The target is a radical SAM protein from Chloroflexota.

Target sequence: MCYNVPLGEPELSTVEWLDVLEQLAVAGALRLTLSGGEILARRDFFTIAERARSLGFALNLKTNGTLITEAAADRLAALDPVQVDISLLGATEATFDAVAGSRHTLRRVLRGVRLLQERGVRVKLNTLLLSLNLAERQQMVDLAQELGVVYEQVLKISADDNGQDRASQHQLSRQQMVGLYQADRTPFEPAVRHFASRTCQVGLASCVISPYGEVFPCVELRMLAGNVRSQPFAEIWRTAPVLQDLRSRHTYGNLPECQVCPINRYCEGRCAGLAWKEHGDPYGGHSLACQQAQARYEQQHPGQRAPQTPVQAQQPWTSHGAHLTGNGHNRQSMPLVGA

Starting minibinder sequence: MIVIEVEIRPEDAEDLPEDLSELPLSDSRAKAELMEIIQDILKEKPGGSVEEIEDAIEEKLEKKGDERLEKFYRKNKYDFIDLIIEWLKRKGLL

All structures and binding effects described here are computed, not measured.

The first variant carries V6L, and its predicted effect is negative. In the starting design, V6 lies on the binder's N-terminal strand, rests against target L24, L32, C207 and I209, and pairs its backbone with C207. With leucine, the binder cannot be placed reliably. The longer side chain may overfill a snug pocket. The starting design remains the running best.

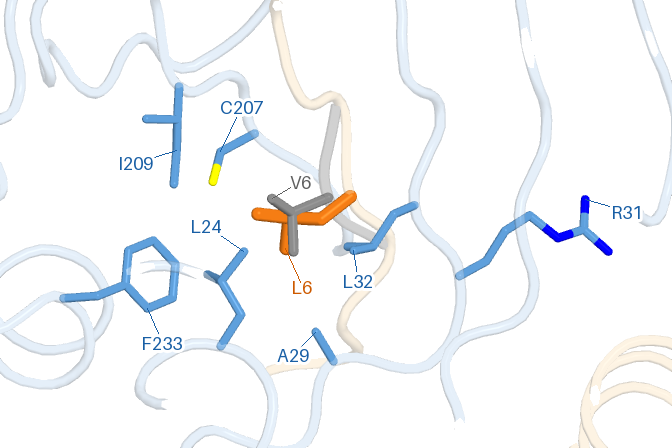
V6L is shown with the old side chain in gray, the new one in orange, and target residues, including L24, L32, C207 and I209, in blue. These views use one predicted model apiece and draw its polar contacts as dashes; the description keeps to bonds found in a majority of the models.

W87N is computed to be roughly neutral. Although the binder shifts on the target, neither residue at this position in its third helix makes a lasting contact. The change is not kept.

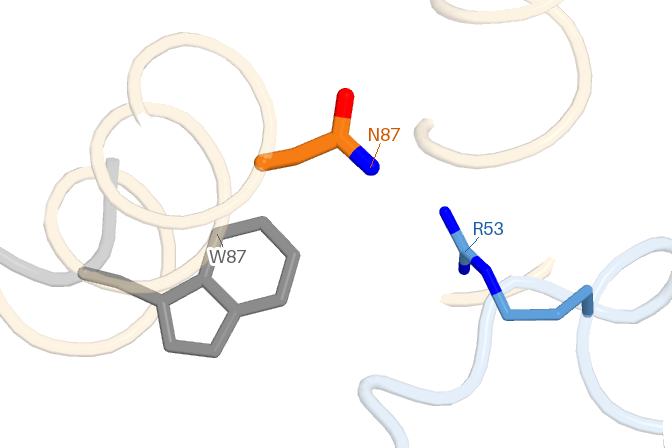
W87N is shown with target R53, the old binder overlaid on the new pose.

The predicted effect of E14I/P46E/K91T is also negligible. Binder positions 14 and 46 lie in loops and 91 in the third helix. The pose moves, but none of them engages the target steadily before or after, and the starting design stays.

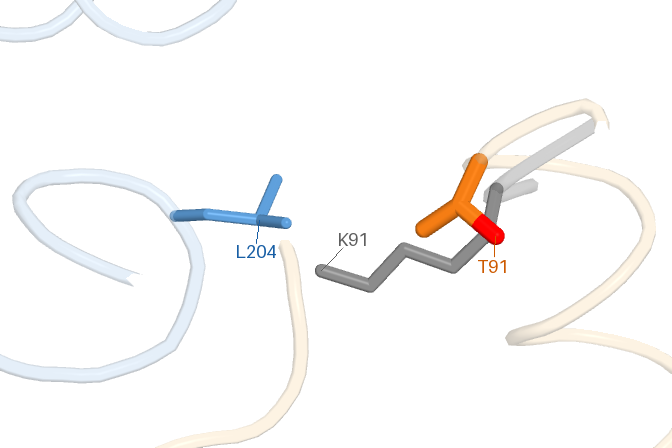
K91T is shown with target L204, the old binder overlaid on the new pose.

I2L/E7V/I8L is computed to be favorable and becomes the running best. All three changes lie in the binder's strand. L2 keeps target W17 and R42 as neighbors and trades F45 for L34 and I48. V7 gives up a salt bridge to target R31 but retains the packing and backbone hydrogen bonds, while L8 takes over the same hydrophobic site at target A29, F233 and W237. As the pose adjusts, binder M1 gains a backbone hydrogen bond to target G37. The strand may be better seated, though no single change can be credited.

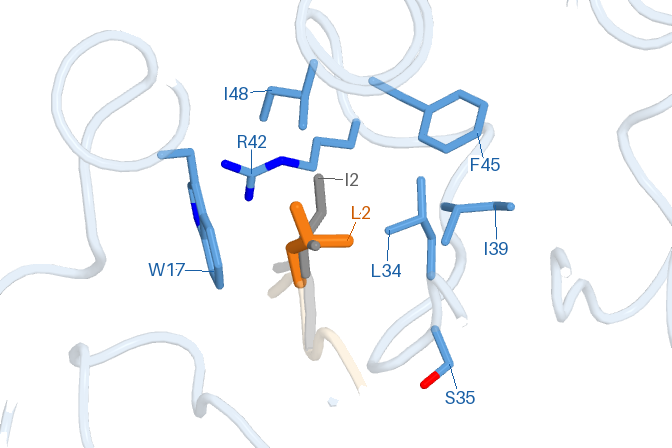
I2L is shown among target W17, L34, R42, F45 and I48.

For L2F/R9F/D15G, the predicted effect is negative, and the variant is dropped. Beforehand, binder loop residue R9 only grazes target L30 and binder D15 has no stable contact; afterward, no dependable pose emerges. Phenylalanine may be too bulky for the site that L2 fills, but the loop changes could also be responsible.

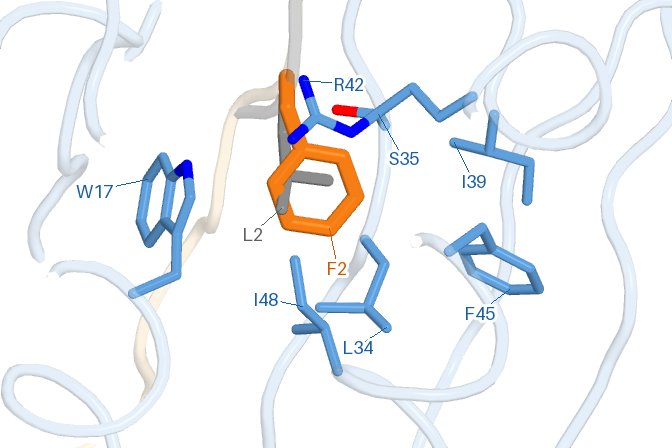
L2F is shown among target W17, L34, R42 and I48.

R9L/A32N leaves the prediction about where it was and is not carried forward. In a shifted pose, binder L9 lies against target L30 more fully than arginine did, to no evident benefit. Position 32, in the binder's first helix, has no steady contact with either side chain.

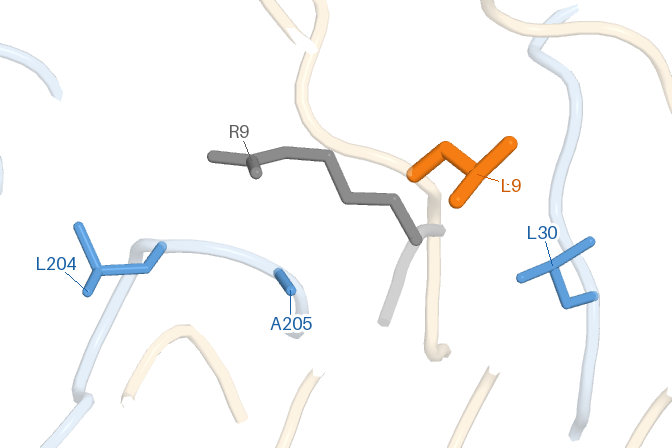
R9L is shown with target L30, L204 and A205.

S28K/A32N/E36A has a positive predicted effect, giving a new running best. The binder repositions, and these first-helix positions, previously without steady contacts, join the interface. K28 meets target G56, N32 touches target L30 and hydrogen-bonds to the G56 backbone, and A36 sits against target R31. Binder R29 and E33 gain salt bridges to target D80 and R31, respectively, and binder L8 reaches target A27. The small alanine may let the helix approach more closely. Since N32 made no lasting contact in the preceding variant, its role seems to depend on the accompanying changes.

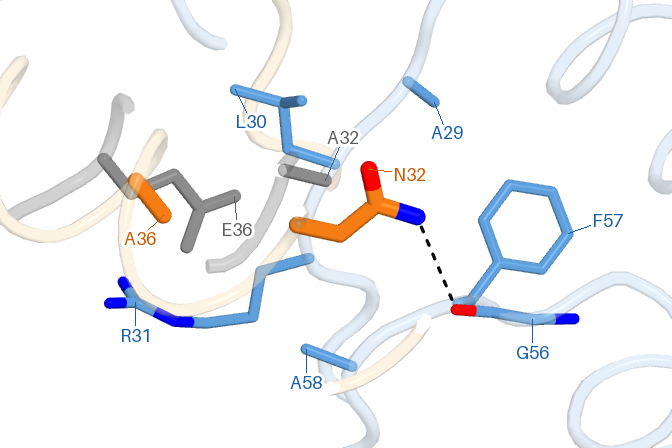
A32N and E36A are shown with target L30, R31 and G56, the old binder overlaid on the new pose.

I4K/E5S is computed to be strongly unfavorable and is discarded. In the running best, strand residue I4 nestles among target W17, L32 and L34, while E5 lies along target T33, V208 and V219 and forms a salt bridge with K62. The variant has no trustworthy pose. Putting a charge into a hydrophobic site and removing a charge pair are both plausible causes, and they cannot be separated here.

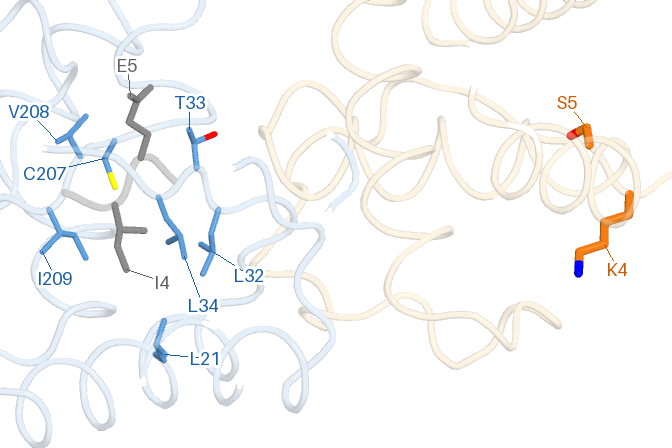
I4K and E5S are shown with target L32, T33, L34 and V208, the variant overlaid on the earlier design's pose.

With M1G/S21K, the predicted effect is positive, and both changes are kept. Glycine at the binder's N-terminus preserves the backbone hydrogen bond to target G37 but loses methionine's contacts with target E11 and P211. Binder loop position 21 has no steady partner either way. Elsewhere, binder V6 reaches target A29, and binder K43 gains a backbone hydrogen bond to target Q201. The contacts at the changed positions do not explain the gain.

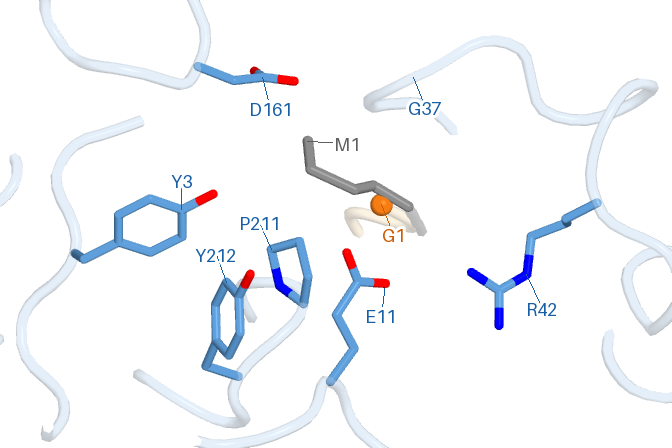
M1G is shown with target E11, G37 and P211.

K43L, in the first helix, is computed to be favorable and joins the running best. Leucine loses the hydrogen bond to target Q201 but still lies against that residue and now also against target L204, a nonpolar pairing that probably helps. Nearby, binder D40 gains packing and a hydrogen bond with target Q201, and binder P46 meets target S197. The contact between binder V6 and target A29 disappears.

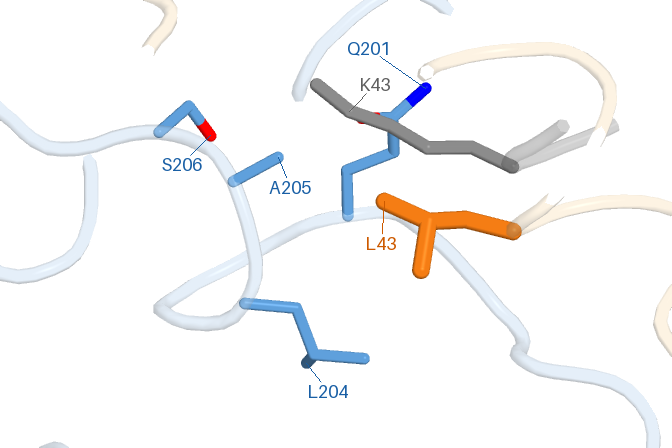
K43L is shown with target Q201, L204 and A205.

The predicted effect of R29F is negative, so arginine stays. From the first helix, R29 forms a salt bridge with target D80, hydrogen-bonds to the backbone of target L79, and lies against target G56, F57 and the like-charged R53. Phenylalanine only brushes this patch and supplies neither polar interaction, which may outweigh any relief from charge repulsion.

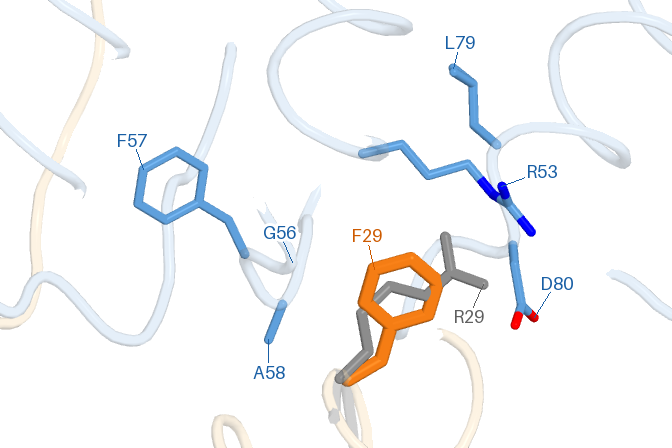
R29F is shown with target R53, G56, F57, L79 and D80.

P10T has a positive predicted effect and is adopted. In the running best, this proline in the loop after the strand has no steady contact, whereas threonine settles against target A205. Binder E5 also gains a hydrogen bond to target S35, and binder G65 a backbone hydrogen bond to target R122, while binder Q39 leaves A205. Removing the proline ring may free the loop to follow the target's surface.

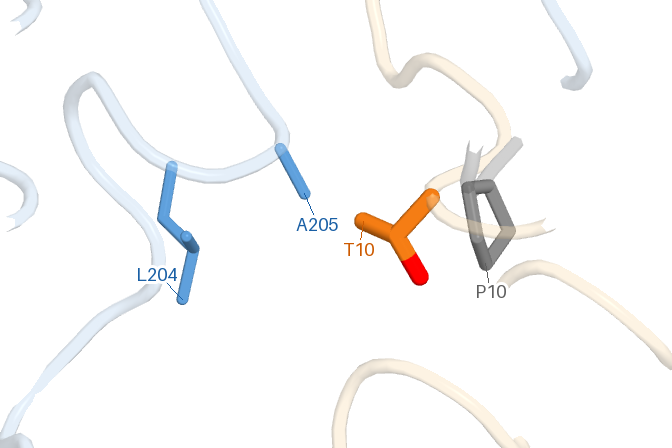
P10T is shown with target L204 and A205.

E33L is computed to be highly unfavorable and is not kept. At this first-helix position, leucine retains the contact with target V82 and adds A58, but cannot replace glutamate's salt bridge to target R31. Binder A36 also loses R31, binder L25 loses target S54, and the backbone hydrogen bond to target R122 passes from binder G65 to K63. The charge pair appears to help hold the helix in place.

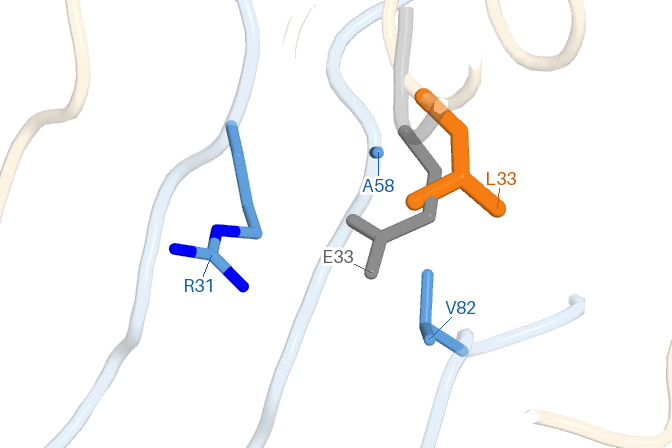
E33L is shown with target R31, A58 and V82.

For R29S, the predicted effect is neutral, and the running best is unchanged. Serine gives up the salt bridge to target D80 but hydrogen-bonds to target R53 and the backbones of G56 and F57. These polar contacts seem to compensate, suggesting that the bridge is replaceable.

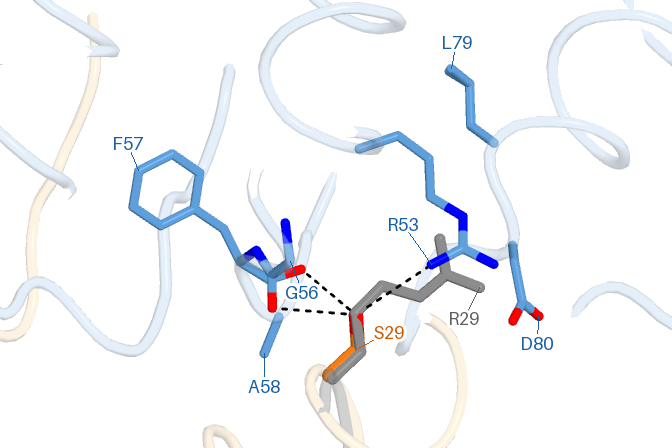
R29S is shown with target R53, G56, F57 and D80.

R29Y is computed to be unfavorable and is set aside. Tyrosine rests on target R53, A58 and V82, but the salt bridge to target D80 is lost, as is one between binder D66 and target R122. Taken with phenylalanine and serine, this suggests that an aromatic ring is a poor substitute for polar contacts here.

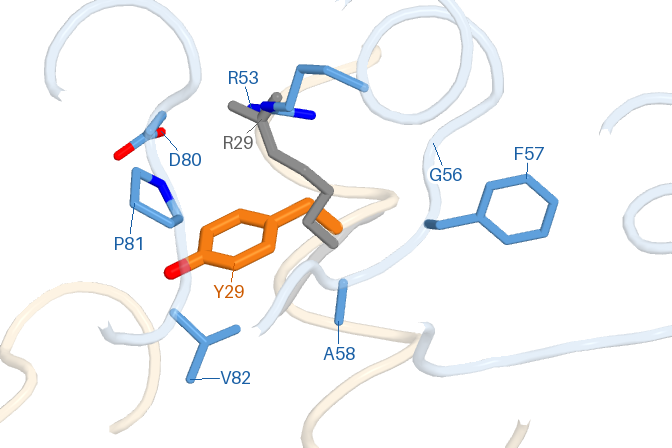
R29Y is shown with target R53, A58, D80 and V82.

L2G/V6S/R29Y has a large negative predicted effect and is rejected. Where binder L2 fitted against target W17, R42 and I48, glycine merely skims the surface. Binder S6 keeps the backbone hydrogen bond to target C207 but loses valine's packing with L24, L32 and C207. Binder Y29 hydrogen-bonds to target D80 in place of the salt bridge, and binder P46 loses target S197. Because R29Y alone costs less, stripping the strand of hydrophobic side chains probably adds to the damage.

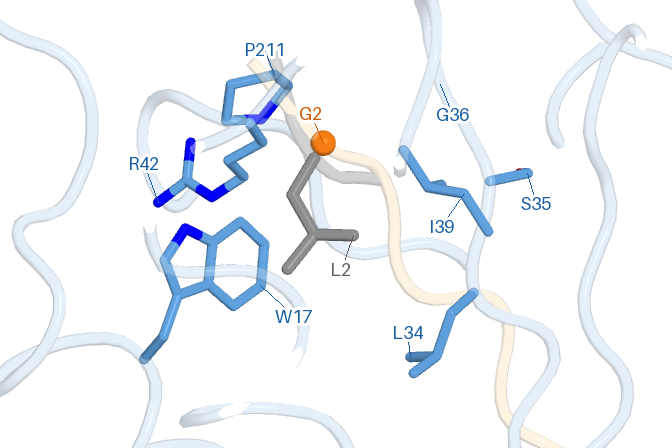
L2G is shown with target W17, S35, G36, R42 and P211.

The best design overall is the one obtained with P10T. It carries M1G/I2L/E7V/I8L/P10T/S28K/A32N/E36A/K43L, a set computed to be strongly favorable relative to the start, and its interface is predicted with confidence.

Final sequence: GLVIEVVLRTEDAEDLPEDLKELPLSDKRAKNELMAIIQDILLEKPGGSVEEIEDAIEEKLEKKGDERLEKFYRKNKYDFIDLIIEWLKRKGLL

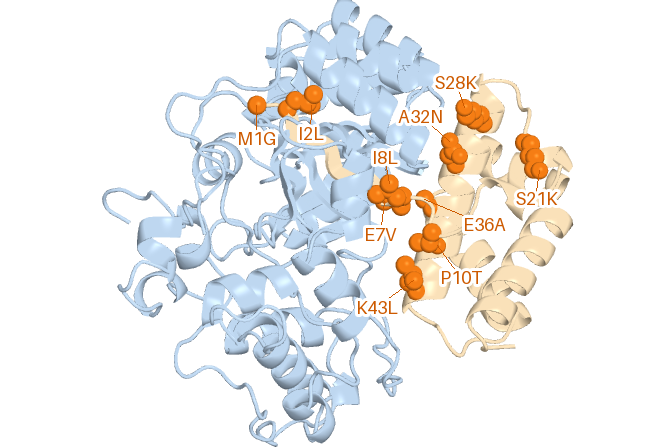
The final complex is shown with the target in pale blue, the binder in pale orange, and side chains that differ from the start as orange spheres.

Against this target, the predictions favor a binder strand that pairs its backbone with target G28 to G37 on one side and A205 to I209 on the other. Its even positions suit aliphatic side chains, as in binder L2, I4, V6 and L8, while E5 pairs with target K62. Variants that enlarge or shrink positions 2 and 6, or put a charge at 4 while removing the one at 5, fare worse, although only V6L is tested alone. Just beyond the strand, threonine is preferred to proline at 10.

The predictions also favor a first helix that adds a second contact surface: glutamate at binder position 33 for target R31, leucine at 43 for target L204, and K28, N32 and A36 as a group. Binder position 29 suits a polar, nonaromatic residue such as arginine or serine. The changes to avoid in this helix are an aromatic ring at 29 and a hydrophobic replacement for the charge at 33.